# Reading a Minibinder Interface on a SigE Family Sigma Factor

The target is a SigE family RNA polymerase sigma factor from Streptomyces.

Target sequence: MTTAADFDELFVARFAAVVRALVVLGADRSTAEDLAQEAFLVALGDWEKVGRLDRPEAWVAKIAVYKWRQLRRTVVRRQELSRRAWPFPNACEPQPAEDVERRSDVVNGLLGLTERQREVLVLHYFLDQTVDEVAQTLGIAPGTVKSTLHDGRAALAKSLEPSYADEFRKGGQS

Starting binder, the first parent sequence: MSAEEYLENMDGLSSDERYEKFQKRKKIFLEAVEEADDNGDDGSESYERVVRSFFMILFIYDALQ

The two are predicted to dock like this:
């Protein structure tokens, strides 16, 4: 029998992960927290149904990503009227020089991914969605999810190799 | 291991310890991708476990910076 205790366990287990996933997808921390809260509130409001699903955590993640994609569409439209949209996972503000090389490794890895690649990798590896669940969440074919996983892993590996950082800087100069 | 467990483990580490864990998992990830590329073995359970572990560390490390 599904109970309120089961919802509380899900919330405790998954809230921070959902927030992190949204930040990786480009949301600022405050927006990610608000959207994650909204997704969990939707699940709570229909817990009789959601709590009986095989994977209620995947359902909540789907709602959170949907809400972010809707909001991003609105925000990107306004920013494109005045400036380019940015999807940096860690864009609070530039650090002066503290840990620049450590951040360079992470930033270079994430910069090597397309937006679609980040979405698929985050949902599958971080939020533990199956290929079919990722496909449903993003509205794409499962075969596209599989190829995007493959390409995303390869792109990340390439960007994290020691020589990629040199080529990236060289490409910016050339 | 769940994303929450990774978060708790990483949050309890110093900045240097987090970086070292990231570097160790990065090396293992790069070796796994190269080996799979050579053999076409990107569907094995052990490969998926290595890749998942690295993405967990990567996304959590990035968020803690």
């Amino acid at each position: 029998m599904t109970t309120a205790a089961d919802f509380d366990e899900l919330f405790v287990a998954r809230f921070a992960a959902v927030v992190r996933a949204l930040v990786v997808l480009g949301a600022d921390r405050s927006t990610a927290e608000d959207l994650a809260q909204e997704a969990f509130l939707v699940a709570l409001g229909d817990w009789e149904k959601v709590g009986r699903l095989d994977r209620p955590e995947a359902w909540v993640a789907k709602i959170a990503v949907y809400k972010w994609r809707q909001l991003r569409r609105t925000v990107v439209r306004r920013q494109e009227l005045s400036r380019r949209a940015w999807p940096f996972p860690n864009a609070c503000e530039p650090q002066p020089a503290e840990d620049v090389e450590r951040r360079s490794d992470v930033v270079n890895g994430l910069l090597g991914l397309t937006e679609r690649q980040r979405e698929v990798l985050v949902l599958h590896y971080f939020l533990d969605q199956t290929v079919d669940e990722v496909a449903q969440t993003l509205g794409i074919a499962p075969g596209t999810v599989k190829s995007t996983l493959h390409d995303g892993r390869a792109a990340l590996a390439k960007s994290l190799e020691p020589s990629y950082a040199d080529e990236f800087r060289k490409g910016g100069q050339s | 291991m769940s994303a929450e467990e990774y978060l708790e483990n990483m949050d309890g580490l110093s900045s240097d310890e987090r970086y070292e864990k990231f570097q160790k998992r990065k090396k293992i990830f790069l070796e796994a991708v190269e080996e799979a590329d050579d053999n076409g073995d990107d569907g094995s359970e052990s490969y998926e476990r290595v890749v998942r572990s690295f993405f967990m560390i990567l996304f959590i490390y990035d968020a803690l910076q």

Every structure and every binding effect described here comes from computation; none was measured.

## 1. Positions 4, 54 and 59

What happens when the binder takes Glu4→Gln/Phe54→Ser/Phe59→Tyr, one change in helix 1 and two in helix 3?

Result: The mutant ranks far worse, and the parent sequence stands. In the parent, binder Glu4 rests on target Ala13, Phe54 covers Leu156 and Leu160, and Phe59 sits among Val24, Val122 and Phe126. The model finds no reliable placement for the mutant, so its new contacts are unknown. One plausible factor is that serine, small and polar, cannot replace the apolar surface of Phe54.

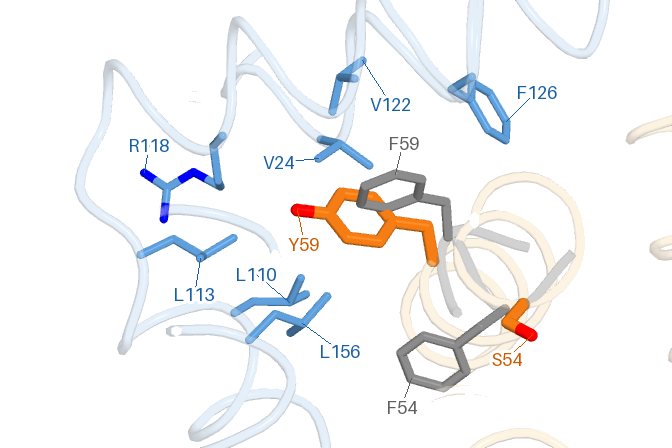
Close-up of Phe59→Tyr and Phe54→Ser, with old side chains gray, new ones orange and target residues blue, among them Val24, Val122, Phe126 and Leu156. In every panel, a dashed line is a polar contact in that particular model; the text follows the consensus of the predictions, so the two can differ.

## 2. Positions 15, 51 and 58

Can the binder manage with smaller side chains, through Ser15→Gly in helix 2 and Val51→Ala/Leu58→Ala in helix 3?

Result: Predicted affinity falls sharply, and none of the three is kept. Ala51 still meets target Tyr125 but loses Arg153, while Ala58 keeps Val106 and loses Leu156. Ser15 had only a light touch on Asp99 and Arg102, which Gly15 gives up. Elsewhere, the salt bridge between binder Asp16 and target Arg102 disappears. The loss of apolar surface at 51 and 58 probably contributes, though the trial cannot divide the blame.

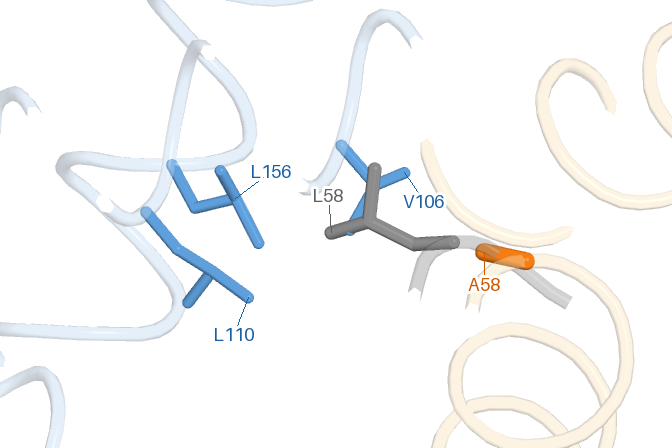
Close-up of Leu58→Ala beside target residues Val106, Leu110 and Leu156.

## 3. Positions 22, 30 and 58

Would polar or charged groups serve at three apolar sites, with Phe22→His/Leu30→Asn in helix 2 and Leu58→Arg in helix 3?

Result: This mutant ranks far worse than the parent sequence, which remains in place. Before the changes, binder Phe22 lies on target Val106, Leu30 on Ala157, Leu160 and Glu161, and Leu58 on Val106 and Leu156. Afterwards no dependable pose emerges. The likely problem is that polar and charged groups are a poor match for these mostly apolar patches.

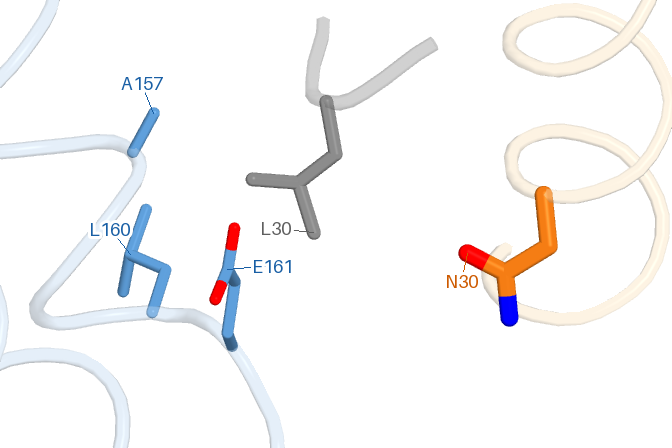
Close-up of Leu30→Asn, laid onto the earlier design's pose, near target residues Ala157, Leu160 and Glu161.

## 4. Positions 52, 58 and 59

What if helix 3 trades a charge for an aromatic ring and reshuffles its apolar residues, with Arg52→Phe/Leu58→Phe/Phe59→Leu?

Result: Predicted affinity drops a long way, so the parent sequence is unchanged. Binder Arg52 had paired with target Asp128 and lain against Tyr125. Leu58 had met Val106 and Leu156, and Phe59 had filled the space by Val24, Val122 and Phe126. The mutant's pose is too uncertain to show what replaces them. Phenylalanine has no charge to offer Asp128, which may be part of the cost.

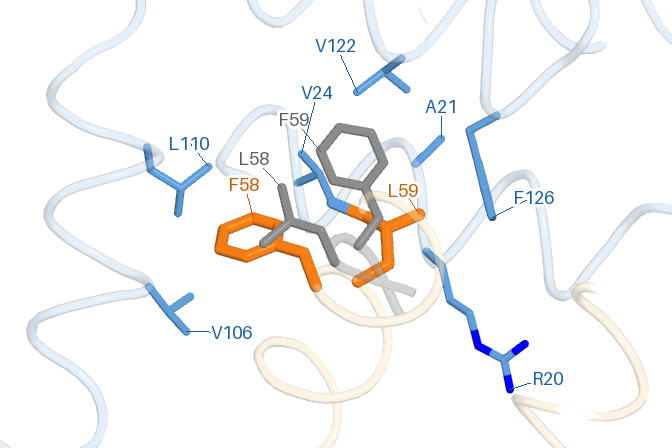
Close-up of Phe59→Leu and Leu58→Phe, with target residues including Val24, Val106, Leu110 and Phe126.

## 5. Positions 7, 15 and 30

Does a much bulkier residue in helix 1 help alongside two changes in helix 2, as in Leu7→Trp/Ser15→Ala/Leu30→Asn?

Result: It ranks far worse, and all three changes are dropped. In the parent, binder Leu7 sits on target Ala16, Ser15 grazes Asp99 and Arg102, and Leu30 covers Ala157, Leu160 and Glu161. No trustworthy arrangement is predicted for the mutant. Asn30 again places a polar group where leucine met apolar residues, a possible reason, but Trp7 and Ala15 could matter too.

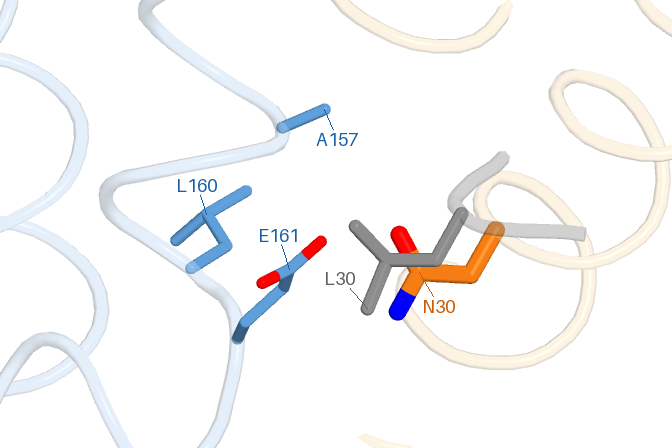
Close-up of Leu30→Asn, laid onto the earlier design's pose, facing target residues Ala157, Leu160 and Glu161.

## 6. Positions 30, 51 and 52

Could larger apolar or aromatic groups do better, using Leu30→Phe in helix 2 and Val51→Tyr/Arg52→Met in helix 3?

Result: No; the mutant falls far below the parent sequence, which carries on. Binder Leu30 had covered target Ala157, Leu160 and Glu161, Val51 had rested on Tyr125 and Arg153, and Arg52 had bridged to Asp128. With no settled pose, their replacements' contacts cannot be read. Extra bulk at 30 and 51 may not fit the space the smaller residues occupied.

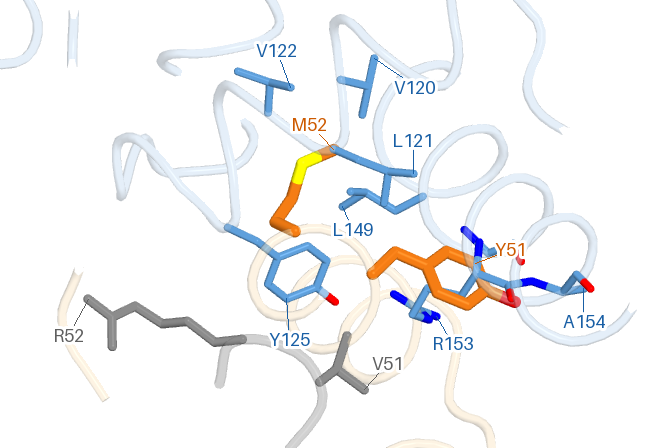
Close-up of Arg52→Met and Val51→Tyr, laid onto the earlier design's pose, near target residues Tyr125, His150 and Arg153.

## 7. Positions 15, 54 and 59

Can aliphatic side chains stand in for two phenylalanines in helix 3, with Ser15→Gln/Phe54→Ile/Phe59→Leu?

Result: The mutant ranks worse, so the parent sequence keeps its place. Ile54 only grazes target Leu156 and Leu160, where Phe54 had covered both. Leu59 keeps Val24 and Phe126 and exchanges Val122 for Leu110. Gln15 touches Arg102 lightly and loses Asp99. Binder Phe22 and Phe29 gain contacts, but Tyr47 loses its hydrogen bond to Arg153. The thinner cover from isoleucine, smaller than phenylalanine, is one likely cause.

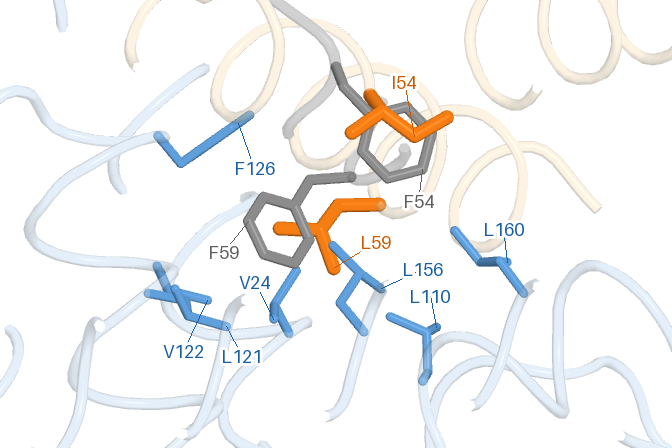
Close-up of Phe59→Leu and Phe54→Ile, with target residues including Val24, Leu110, Phe126, Leu156 and Leu160.

## 8. Positions 15, 52 and 61

What follows from Ser15→Pro in helix 2 combined with Arg52→Met/Tyr61→Asp in helix 3?

Result: Predicted affinity falls sharply, and the parent sequence goes forward unaltered. Binder Arg52 had made a salt bridge with target Asp128, and Tyr61 had lain against Val106. Ser15 had contributed only a faint touch. The mutant gives no clear pose. Uncharged methionine cannot keep the pairing with Asp128, and that may account for some of the decline.

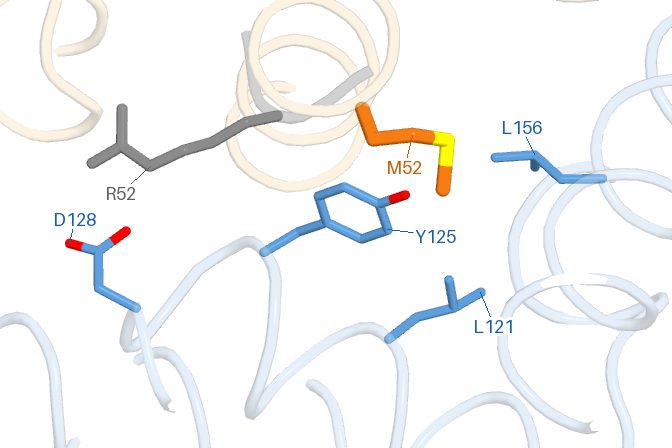
Close-up of Arg52→Met beside target residues Leu121, Tyr125, Asp128 and Leu156.

## 9. Positions 16, 30 and 55

How does the interface respond to Asp16→Pro/Leu30→Gln in helix 2 and Phe55→Tyr in helix 3?

Result: It ranks far worse, leaving the parent sequence as before. Binder Asp16 had formed a salt bridge with target Arg102, Leu30 had covered Ala157, Leu160 and Glu161, and Phe55 had met Leu121, Tyr125 and Leu156. The model cannot place the mutant with confidence. Proline has no negative charge for Arg102, a plausible part of the loss.

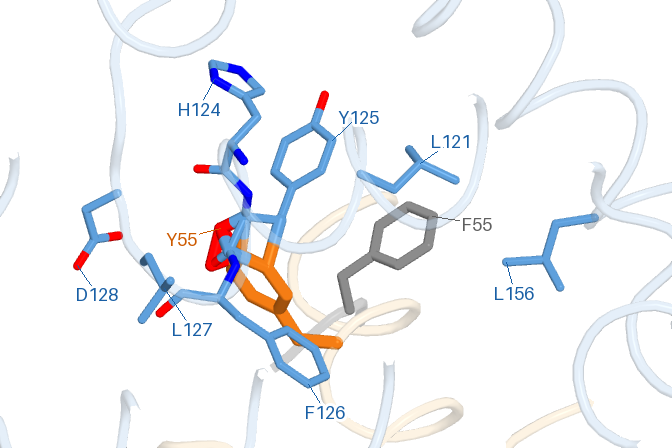
Close-up of Phe55→Tyr near target residues including Leu121, Tyr125 and Leu156.

## 10. Positions 37, 55 and 62

What do Asp37→Glu, at the far end of helix 2, and Phe55→Ala/Asp62→Val in helix 3 do together?

Result: The mutant ranks far worse, and its changes go no further. Binder Asp37 has no steady contact with the target to begin with. Phe55 had covered target Leu121, Tyr125 and Leu156, and Asp62 had lain on Val106. The new pose is unreliable. Alanine's small side chain probably leaves much of the surface under Phe55 uncovered, though Val62's effect remains unknown.

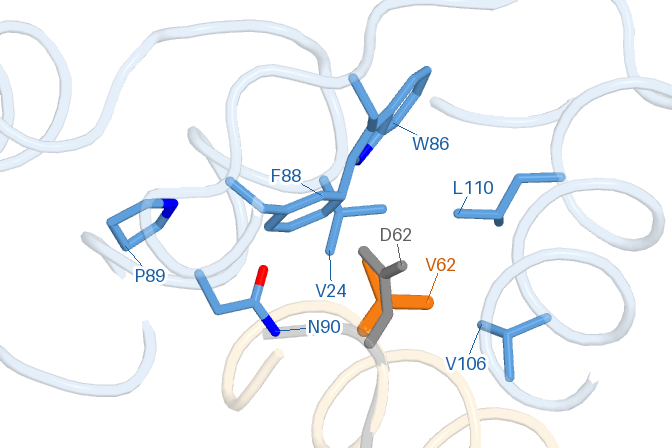
Close-up of Asp62→Val with target residues including Val24, Trp86, Phe88 and Val106.

## 11. Positions 22, 26 and 62

Can new charges in helix 2 be combined with an aromatic ring in helix 3, through Phe22→Arg/Lys26→Glu/Asp62→Phe?

Result: Predicted affinity falls a long way, and the parent sequence holds. Binder Phe22 and Asp62 had both lain on target Val106, and Lys26 on Leu160. No firm pose shows where the new side chains go. Arg22 sets a charge where phenylalanine had met apolar Val106, a likely handicap. Phe62 cannot be judged alone here.

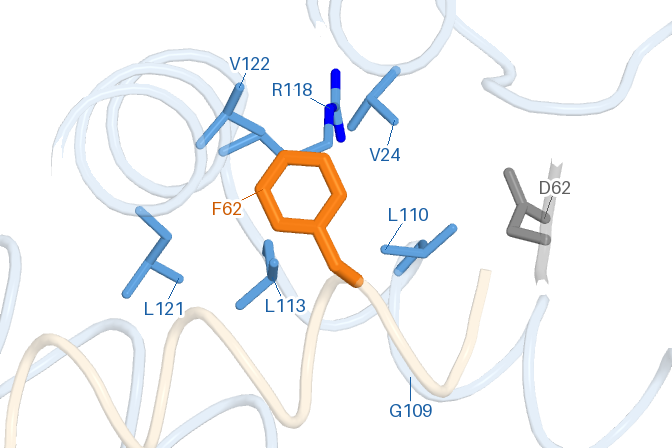
Close-up of Asp62→Phe, laid onto the earlier design's pose, with target residues including Val24, Leu110, Leu121 and Val122.

## 12. Positions 9, 55 and 60

What is the effect of Asn9→Glu in helix 1 with Phe55→Leu/Ile60→Ser in helix 3?

Result: The mutant ranks better, and with all three changes it becomes the parent sequence. Leu55 keeps target Leu121 and Tyr125 but loses Leu156, Ser60 only brushes Phe126, and position 9 has no steady contact before or after. Elsewhere, binder Leu7 gains Phe126, while Leu58 and Phe59 gain Leu110. These shifts may help, but the contacts do not fully explain the gain or say which change drives it.

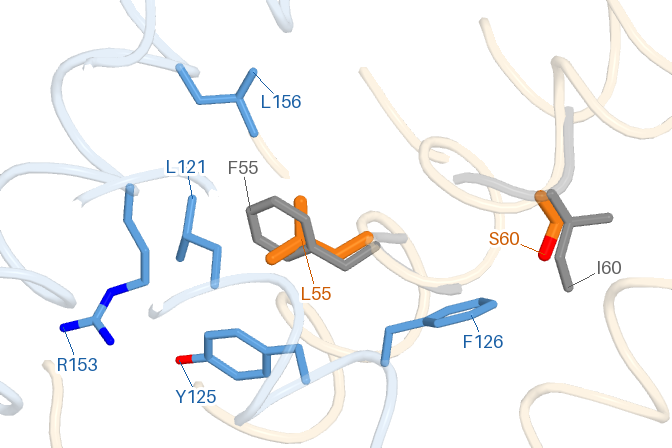
Close-up of Phe55→Leu and Ile60→Ser with target residues including Leu121, Tyr125, Phe126 and Leu156.

## 13. Positions 42, 62 and 63

Now from the new parent: what do Asp42→Glu in the loop and Asp62→Phe/Ala63→Leu in helix 3 bring?

Result: Predicted affinity rises, and all three changes carry forward. Asp62 had barely met target Arg20; Phe62 reaches Val23, Val24, Trp86, Phe88, Pro89, Val106 and Leu110. Ala63 had no steady contact, whereas Leu63 covers Arg20, Val23, Val24 and Phe126. Glu42 keeps its hydrogen bond to His150 and stays against Arg153, without the earlier salt bridge. The added apolar cover at 62 and 63 is the likeliest reason.

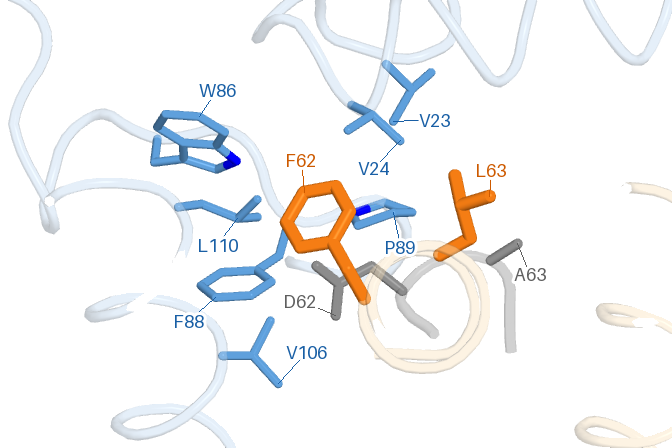
Close-up of Asp62→Phe and Ala63→Leu among target residues including Val23, Val24, Trp86, Phe88 and Pro89.

## 14. Positions 63, 64 and 65

Does the end of the binder gain from still more apolar bulk, with Leu63→Phe/Leu64→Phe/Gln65→Leu?

Result: It ranks worse than the parent sequence, which is retained. Phe63 keeps target Arg20 and adds Pro89, but loses Val23, Val24 and Phe126. The backbone of binder residue 64 loses its hydrogen bond to Asn90. Leu65 holds Phe88 and Arg103 and adds Val106. A larger ring at 63 may simply fit less well than leucine.

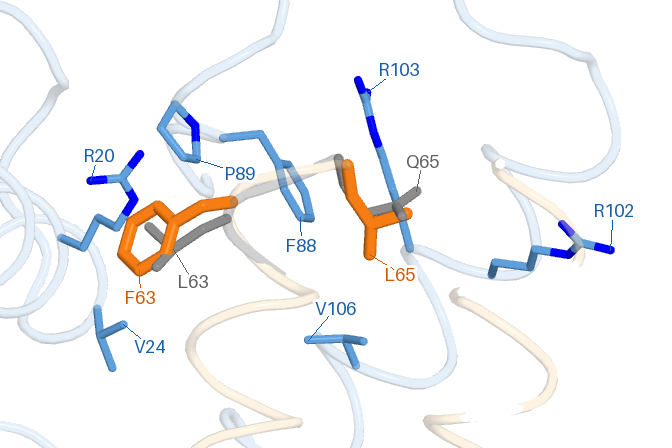
Close-up of Leu63→Phe and Gln65→Leu with target residues including Arg20, Val24, Phe88, Pro89 and Arg103.

## 15. Positions 15, 61 and 62

Can extra charge and a hydroxyl group be accommodated, using Ser15→Lys in helix 2 and Tyr61→Glu/Phe62→Tyr in helix 3?

Result: The mutant ranks far worse, so nothing is carried over. Glu61 gains a salt bridge with target Arg102, but binder Asp16 loses its own with that residue. Tyr62 keeps Val24, Val106 and Leu110 while losing Val23, Trp86, Phe88 and Pro89. Lys15 gives up a hydrogen bond to Asp99. The reduced apolar cover at 62 probably weighs on the prediction.

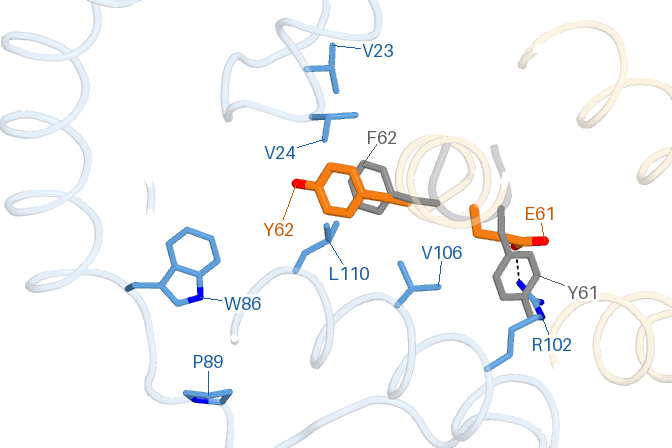
Close-up of Phe62→Tyr and Tyr61→Glu with target residues including Val24, Trp86, Arg102 and Val106.

## 16. Positions 4, 19 and 48

What if three polar contacts are altered, by Glu4→Gln in helix 1, Tyr19→Ile in helix 2 and Glu48→Leu in helix 3?

Result: Predicted affinity falls sharply, and the parent sequence stays. Gln4, like Glu4, makes only light contact. Ile19 loses both target Arg102 and the hydrogen bond to Asp105. Leu48 merely grazes Tyr125, without the former hydrogen bond there or the salt bridge with Arg153. Isoleucine and leucine cannot supply these polar interactions, a reasonable explanation for much of the drop.

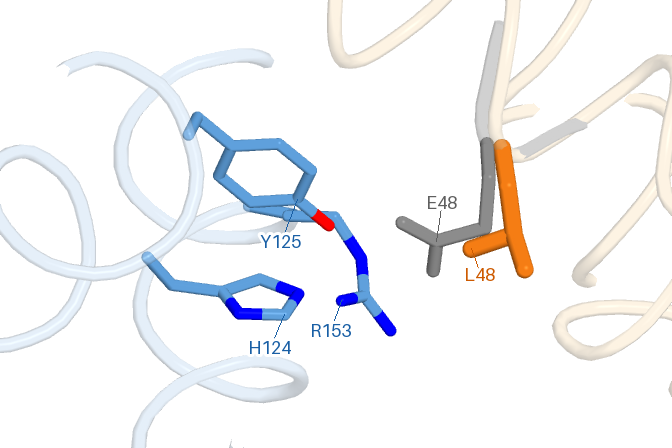
Close-up of Glu48→Leu beside target residues His124, Tyr125 and Arg153.

## The best design

The best design is the parent sequence from trial 13, with Asn9→Glu/Asp42→Glu/Phe55→Leu/Ile60→Ser/Asp62→Phe/Ala63→Leu. It ranks far better than the starting binder.

Final sequence: MSAEEYLEEMDGLSSDERYEKFQKRKKIFLEAVEEADDNGDEGSESYERVVRSFLMILFSYFLLQ

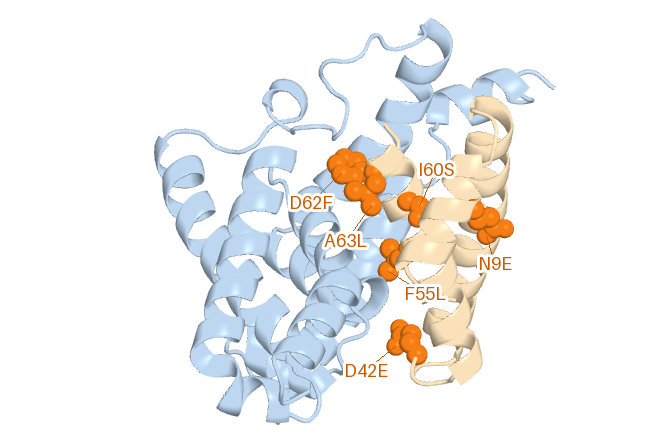
The whole final complex, with the target pale blue, the binder pale orange and the side chains that differ from the start shown as orange spheres.

## What this target wants from a binder

The predictions favor an apolar core in helix 3. Phe54, Leu58 and Phe59 meet target residues including Val24, Val106, Phe126 and Leu156, and every replacement tried there belonged to a losing mutant. Position 55 accepts leucine, while tyrosine and alanine appeared only in losing sets. In helix 2, Phe22 and Leu30 also look best left apolar, and at 30 even phenylalanine came with a poor result.

Near the binder's end, Phe62 and Leu63 suit the target's Val23 and Val24, with Phe62 also reaching Trp86, Phe88 and Pro89. That advice has limits: Phe62 also appeared in a losing mutant beside two charge changes, and Tyr62 and Phe63 were tested only in company.

Around this core, the predictions favor matched polar partners: binder Asp16 for target Arg102, Tyr19 for Asp105, Glu48 for Arg153 and Arg52 for Asp128. Avoid removing these groups, placing charge or small polar groups on the apolar patches, or assuming that a bigger side chain fits better. Since every trial combined three changes, these remain leads to test one at a time.